# Side-chain replacements in a nanobody against an MTTase N-terminal domain

The target is the MTTase N-terminal domain of tRNA-2-methylthio-N(6)-dimethylallyladenosine synthase from *Carboxydothermus hydrogenoformans*.

Target sequence: KSYYIITHGCQMNVHDSETIAGILESMGFVPSPEEKTADLIIINTCSVRETAENKVFTKIGELKKLKRENPDLVIGVGGCIPQQEKVAKRLLERFPHLDFIFGTHNLPELPKILERVFE

Starting nanobody, numbered sequentially along its chain: QVQLQESGGGLVQPGGSLRLSCAASGFTFRKHNMYWVRQAPEKGLEWVSTINRGGVNIYYKDSVKGRFTVSRDNAKNTLYLQMNSLKPEDAAQYYCATYDPSRGYREYRGQGTQVTVSS

The predicted pose of the binder on its target:
């Protein structure tokens, strides 16, 4: 299985994306060169401000086409934006093509989340 | 040919409990986020709860939080809603719902099951 990480936001988010990649590779995932060939896409988010949320929401919406074309594609959102419960709730309501979310507080749970999603 | 069939509704007194079930067929249930929605007479549809495909991201409408518990059994293709401490405002036709990826993520609901709360 291959993965692609979309890093959205500030400098700290690049570091968190590297951590996510390490977890995925320890689980046997390999990097994909592009979004459309990945089995897993994770959008890693940095900022909780409304304008940053809108940019992320726009990117999530753009990925709907990829999942329509490949229904087996798994899409997740992580980082600071879904750390807020109110925002996490809205993400799953607004974007039915999202398969899972995780916040910064439950990053260690990502392997279990993925095992459940890929079952 | 997405099929969703709700069951478990009935008449209960205030403070009572009911457990709703939603039997799913005609699609790969374990790959779908699932939703509970409800509709009281002469009112619009109201979102109640969301559970993602892996069963790890779970959210509730504020007025039911702490009283309702959503769960799913992906091996049995069944979604559940445990409703405790029922109130008159919970009386409604309850539907399980999902989005059909083969039809542009159009919402699909079953026929519903009636919950009536009266003394």
């Amino acid at each position: 299985k291959s993965y692609y990480i979309i890093t959205h936001g500030c400098q700290m988010n690049v570091h968190d994306s590297e951590t996510i990649a390490g977890i995925l590779e320890s689980m046997g995932f390999v990097p994909s060169p592009e979004e459309k060939t990945a089995d897993l896409i994770i959008i890693n988010t940095c900022s909780v401000r409304e304008t940053a949320e809108n940019k992320v929401f726009t990117k999530i919406g753009e990925l709907k086409k990829l999942k329509r074309e490949n229904p087996d594609l798994v899409i997740g959102v992580g980082g600071c934006i879904p750390q807020q419960e109110k925002v996490a709730k809205r993400l799953l309501e607004r974007f039915p093509h999202l398969d899972f979310i995780f916040g910064t507080h439950n990053l260690p749970e990502l392997p279990k989340i993925l095992e459940r999603v890929f079952e | 040919q997405v099929q969703l069939q709700e069951s478990g509704g009935g008449l209960v007194q205030p403070g009572g409990s009911l457990r709703l079930s939603c039997a799913a067929s005609g699609f790969t249930f374990r790959k779908h986020n699932m939703y509970w929605v409800r509709q009281a007479p002469e009112k619009g549809l109201e979102w109640v709860s969301t559970i993602n495909r892996g069963g790890v991201n779970i959210y509730y409408k504020d007025s039911v939080k702490g009283r309702f518990t959503v769960s799913r059994d992906n091996a049995k293709n069944t979604l559940y809603l445990q409703m405790n401490s029922l109130k008159p405002e919970d009386a409604a036709q309850y539907y399980c719902a999902t989005y059909d990826p083969s039809r542009g993520y159009r919402e699909y609901r079953g026929q519903g099951t009636q919950v009536t709360v009266s003394s």

All structures and binding effects described here are predicted by computation rather than measured.

## Arg53→Met

In the starting binder, the first template, CDR2 residue Arg53 forms a salt bridge with target Asp99 and a hydrogen bond to the Val117 backbone. It packs against both, close to the target's like-charged Lys67. Introduced here, methionine is a large predicted setback for binding. The variant cannot be placed reliably on the target, probably because methionine offers length without arginine's charge or hydrogen-bond donors.

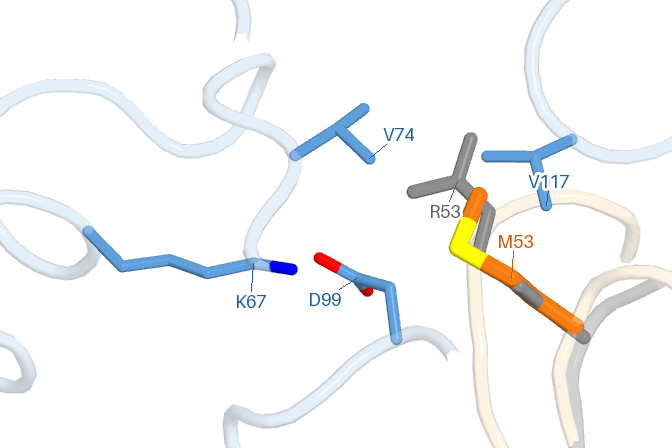
Arg53→Met, with the old side chain in gray, the new one in orange, and target Lys67, Val74, Asp99 and Val117 in blue. The close-ups each come from a single predicted structure, whose polar contacts are dashed; the description keeps to bonds found in a majority of the models.

## Asn33→Arg

Binder Asn33, in CDR1, hydrogen-bonds to the backbone of target Leu98. When binding is modelled for the arginine variant, the result is a loss relative to the template. Arginine bonds to the backbone of target Leu92, Phe95 and Leu98 and rests against Leu92 and Pro96. However, binder Tyr35 and Thr50 lose their hold on target Leu92, and binder Lys65 nears the target's like-charged Lys89. The longer side chain seems to gain contacts at its neighbors' expense.

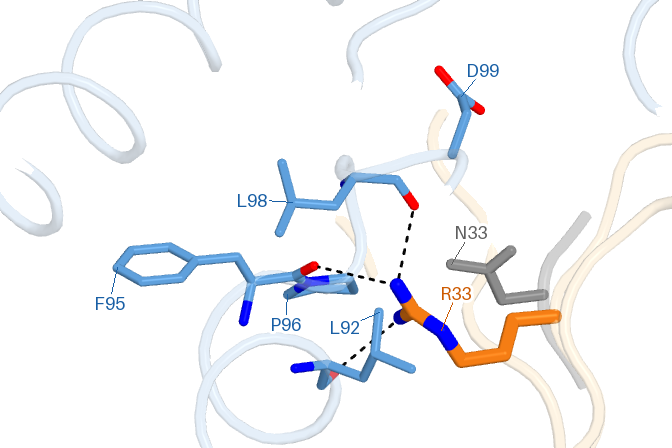
Asn33→Arg beside target Leu92, Phe95, Pro96 and Leu98.

## Arg53→Asn

Asparagine replaces the binder arginine that engages target Asp99 and Val117. The replacement appears highly detrimental to predicted binding. No dependable complex emerges, suggesting that a short, neutral amide cannot stand in for a long cation.

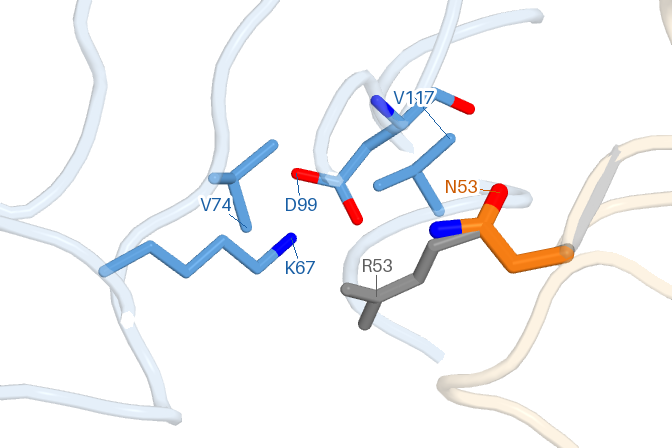
Arg53→Asn laid onto the template's pose, near target Asp99 and Val117.

## Asn57→Val

Binder Asn57, in CDR2, lies against target Ile101 and hydrogen-bonds to its backbone. Valine at this position strongly disfavors binding in the model. The binding geometry becomes uncertain, plausibly because a hydrocarbon side chain cannot supply that bond.

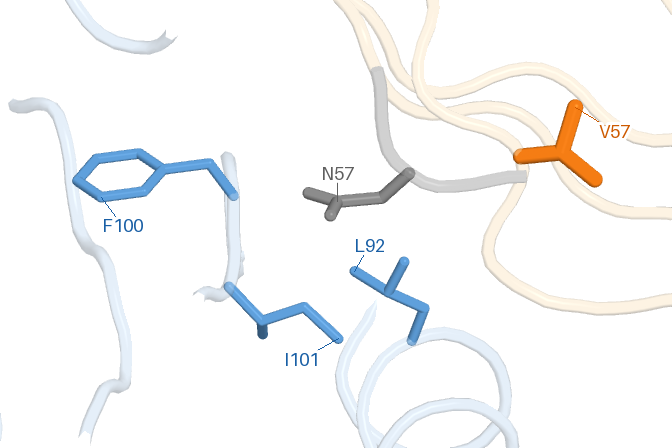
Asn57→Val laid onto the template's pose, near target Leu92, Phe100 and Ile101.

## Tyr59→Gln

Binder Tyr59, in CDR2, spreads across target Glu85, Ala88, Lys89, Leu92 and Ile101. Placed here, glutamine is a major setback for computed binding. It loses target Glu85 and Ile101, and binder Tyr35 and Tyr60 give up hydrogen bonds. Binder Asn33 and Tyr105 gain bonds to the target backbone, though Tyr105 leaves target Pro96. The broad ring probably covers this largely helical patch better than a flexible amide can.

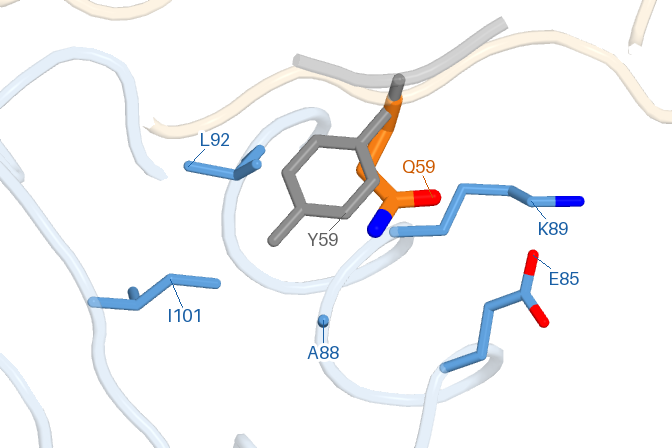
Tyr59→Gln among target Glu85, Ala88, Lys89, Leu92 and Ile101.

## Pro101→Val

Binder Pro101, in CDR3, only grazes target Arg68. For the valine variant, the predicted result is a gain in binding over the template. Valine settles against target Lys67, and may help by meeting the hydrocarbon part of that lysine or by freeing the loop from proline's constraint. This variant becomes the template.

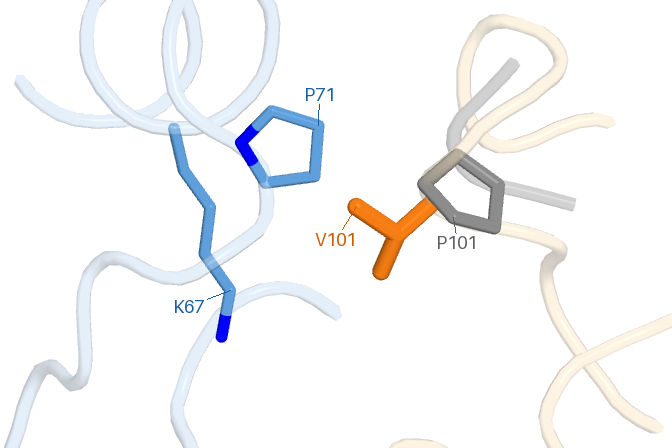
Pro101→Val beside target Lys67 and Pro71.

## Asn33→Glu

Glutamate replaces the binder asparagine that bonds to the backbone of target Leu98. The change appears severely detrimental to modelled binding. No reliable arrangement is found; extra length and a negative charge near backbone carbonyls may both be to blame.

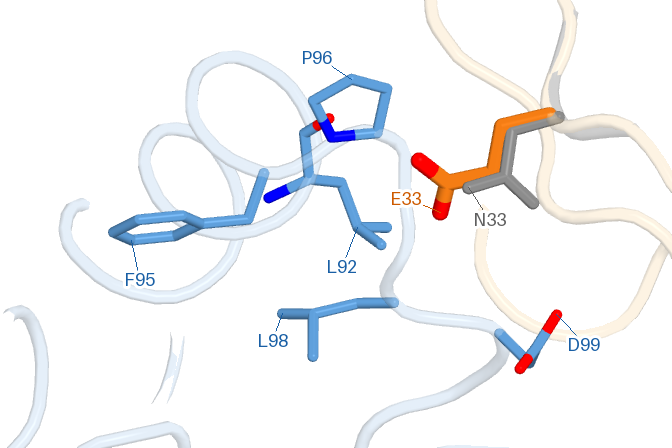
Asn33→Glu laid onto the template's pose, near target Pro96, Leu98 and Asp99.

## Asn33→Leu

Leucine substitutes a branched hydrocarbon for the same binder amide, the partner of target Leu98. Within the binding region, it is predicted to disfavor binding strongly. The variant has no well-defined placement. Since leucine resembles asparagine in shape, the missing hydrogen bond is a likely cause.

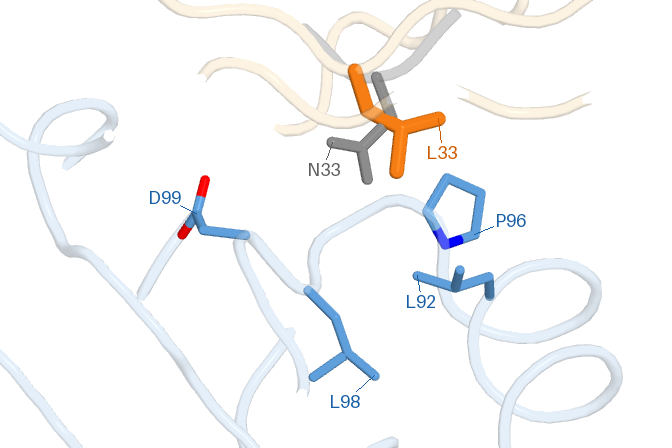
Asn33→Leu beside target Leu92, Pro96, Leu98 and Asp99.

## Arg53→Asn in the Val101 template

Binder Arg53 still holds target Asp99 and Val117. Introduced into this template, asparagine is again a large predicted setback. The complex remains uncertain, so the CDR3 replacement apparently cannot make up for the salt bridge.

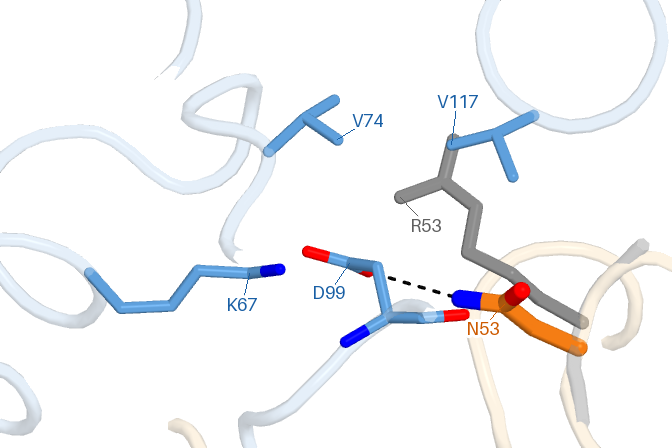
Arg53→Asn with target Lys67, Val74, Asp99 and Val117.

## Asn33→Tyr

Tyrosine puts an aromatic ring where binder Asn33 meets the backbone of target Leu98. Binding is computed for this variant, and the result is a heavy loss relative to the template. No trustworthy pose results, perhaps because the ring is too bulky to sit so near the target's main chain.

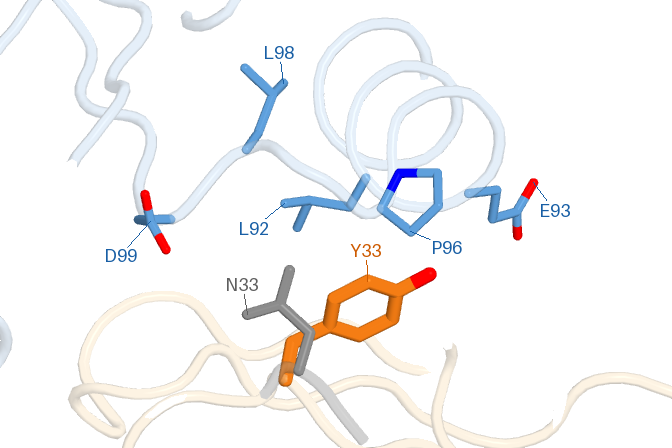
Asn33→Tyr beside target Leu92, Glu93, Pro96 and Leu98.

## Gly54→Ala

In this template, Gly54 of the binder's CDR2 lightly brushes target Arg116 and Val117. Alanine appears inconsequential for predicted binding. Its contact is just as faint, suggesting room for a methyl group but little use for one. The template keeps glycine.

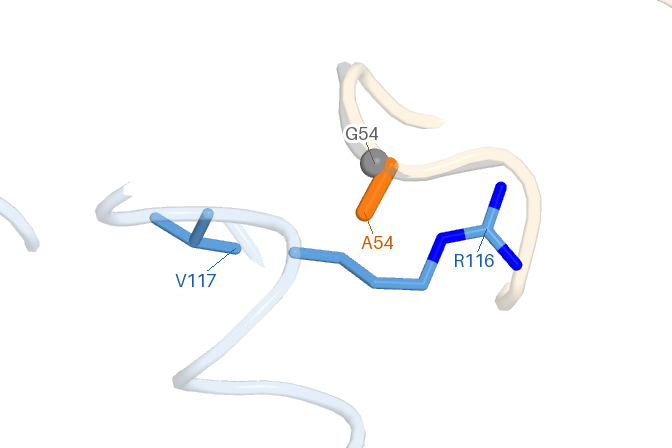
Gly54→Ala near target Arg116 and Val117.

## Asn52→Leu

Binder Asn52, in CDR2, hydrogen-bonds to the backbone of target Asp99. Leucine here favors binding in the model. It nestles against target Leu92 and Phe100, while binder Tyr35 and Thr50 lose contact with that Leu92, and binder Val56 with target Arg116. Burying nonpolar surface probably outweighs these losses and the forfeited bond. The replacement joins the template.

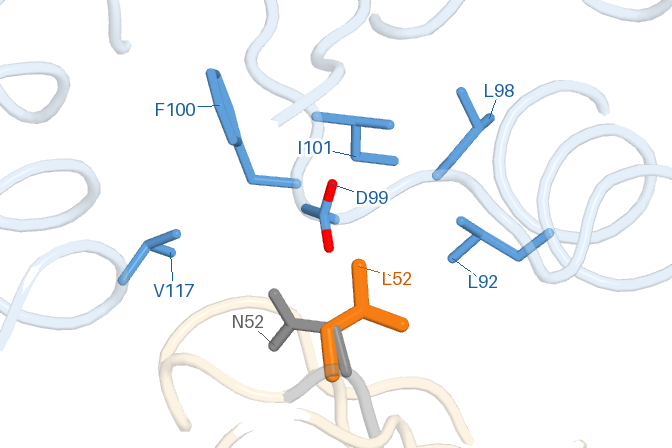
Asn52→Leu beside target Leu92, Asp99 and Phe100.

## Tyr99→Asp

Binder Tyr99, in CDR3, rests on target Pro96. Introduced here, aspartate is a neutral change for predicted binding. It still meets that proline, although binder Asn33 loses a bond to the proline's backbone and binder Tyr59 parts from target Ile101. The large ring seems dispensable, but the template is unchanged.

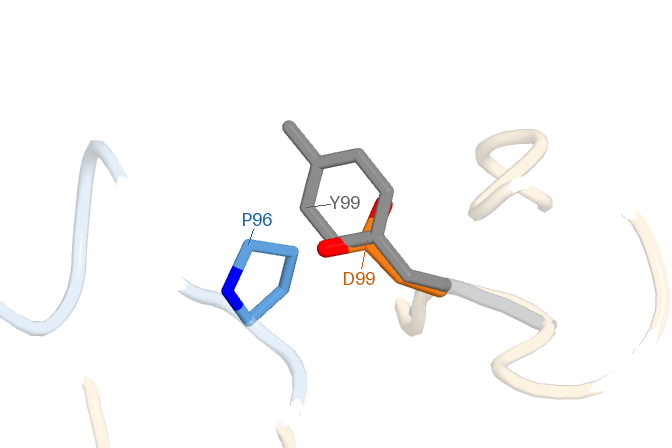
Tyr99→Asp beside target Pro96.

## Asn57→Met

Binder Asn57 both packs against and hydrogen-bonds to target Ile101. For the methionine variant, the computed result is a large loss of binding relative to the template. Methionine lies against target Ile113 instead, and binder Val56 shifts from that residue to target Arg116. As with valine, losing the backbone bond is the likely cost.

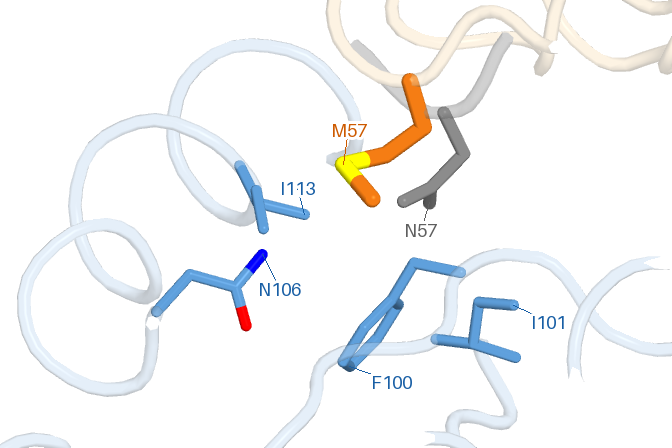
Asn57→Met among target Phe100, Ile101, Asn106 and Ile113.

## Asn33→Tyr in the Leu52 template

Binder Asn33 now bonds to the target backbone at both Pro96 and Leu98. Tyrosine again appears very detrimental to predicted binding. The variant lacks a reliable placement, consistent with a site suited to a small amide.

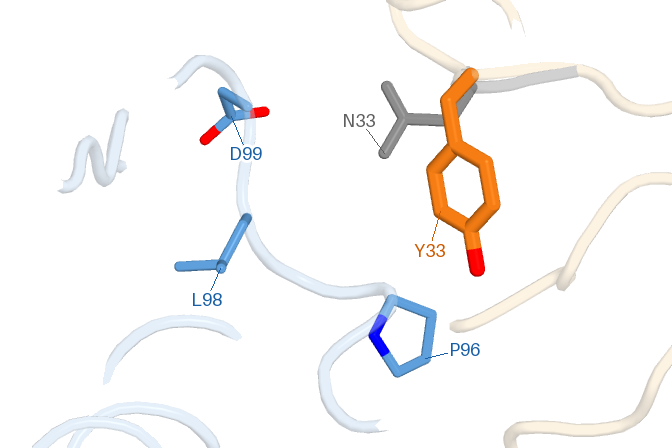
Asn33→Tyr laid onto the template's pose, near target Pro96, Leu98 and Asp99.

## Asn33→Trp

Tryptophan replaces the binder amide that links target Pro96 and Leu98. In this part of the interface, it sharply disfavors modelled binding. No convincing complex forms. The indole can donate a hydrogen bond, but is presumably too large to position it.

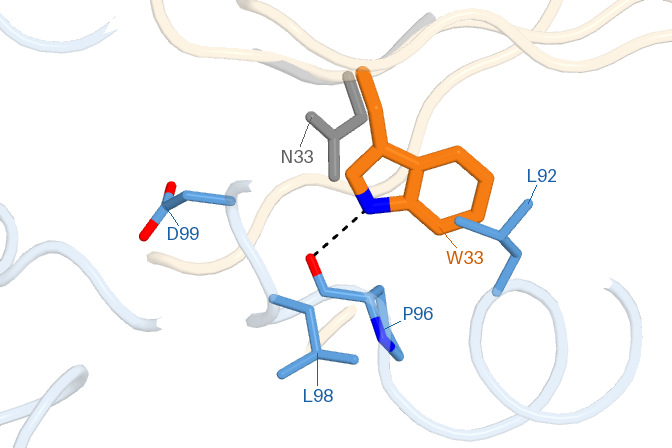
Asn33→Trp beside target Leu92, Pro96, Leu98 and Asp99.

## Tyr99→His

Histidine puts a smaller ring where binder Tyr99 touches target Pro96. Introduced into this binder, it is a predicted improvement for binding. It keeps the proline contact, and binder Tyr59 parts from target Ile101. Both also happen with aspartate, so the contacts do not explain the gain. This variant becomes the template.

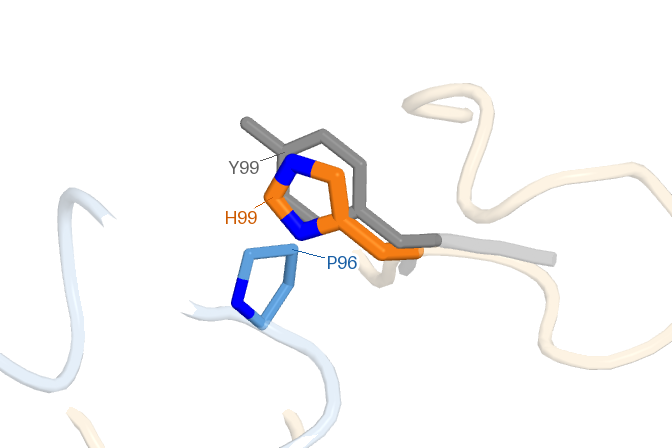
Tyr99→His beside target Pro96.

## Arg53→Trp

Tryptophan replaces the binder arginine paired with target Asp99 and bonded to Val117. When binding is modelled, the result is a steep loss relative to the template. The pose is unresolved, suggesting that aromatic bulk is no substitute for charge pairing.

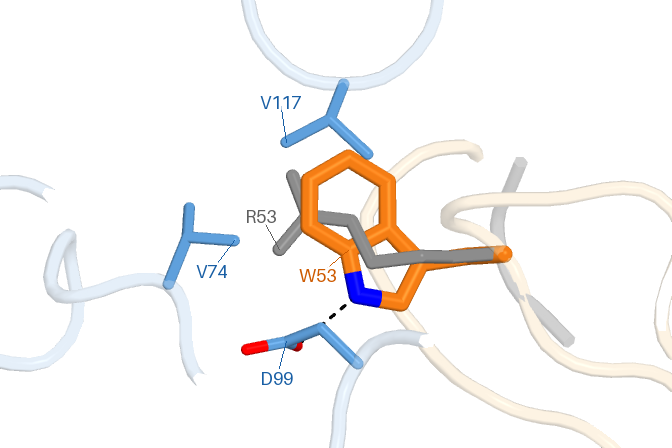
Arg53→Trp near target Val74, Asp99 and Val117.

## Asn57→Met in the His99 template

Binder Asn57 retains its packing and backbone bond at target Ile101. Methionine appears highly detrimental to computed binding here too. It again turns to target Ile113, a nonpolar contact that seemingly cannot repay the lost bond.

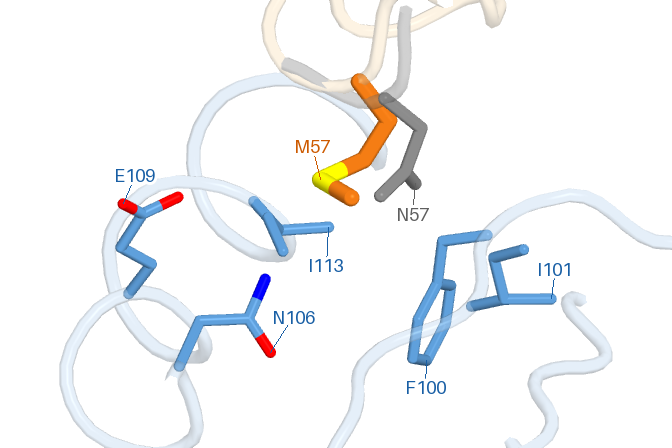
Asn57→Met among target Ile101, Asn106, Glu109 and Ile113.

## The resulting design and the target's preferences

The best design carries Asn52→Leu + Tyr99→His + Pro101→Val. It is predicted to bind far better than the starting nanobody, and its interface is modelled with confidence.

Final sequence: QVQLQESGGGLVQPGGSLRLSCAASGFTFRKHNMYWVRQAPEKGLEWVSTILRGGVNIYYKDSVKGRFTVSRDNAKNTLYLQMNSLKPEDAAQYYCATHDVSRGYREYRGQGTQVTVSS

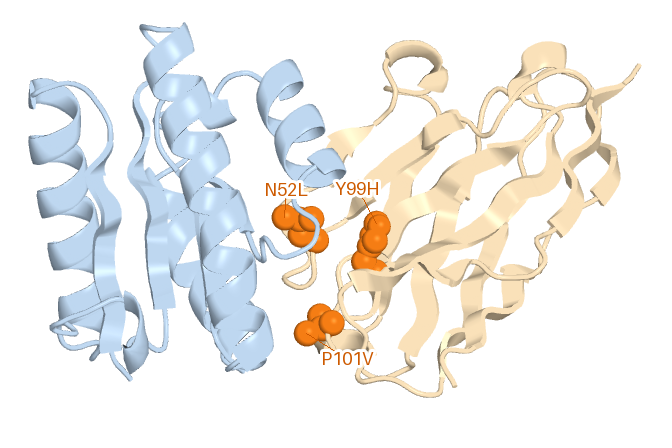
The whole final complex, with the target in pale blue, the binder in pale orange and side chains that differ from the start as orange spheres.

The predictions favor three polar anchors on the binder: Asn33 at the backbone of target Leu98, Arg53 at target Asp99 and Val117, and Asn57 at the backbone of target Ile101. They also favor the broad ring of binder Tyr59 across the target helix from Glu85 to Leu92.

Around these anchors, the preferred binder residues are nonpolar Leu52 against target Leu92 and Phe100, histidine at 99 against target Pro96, and compact Val101, which meets target Pro71 in the final complex. Binder position 54 tolerates glycine or alanine.

The predictions argue against enlarging binder position 33, making 33 or 57 nonpolar, removing the positive charge at 53, or trading the ring at 59 for an amide. Exchanging asparagine for a hydrophobic residue helps predicted binding at 52 but harms it at 33 and 57, so each hydrogen bond must be judged in its own surroundings.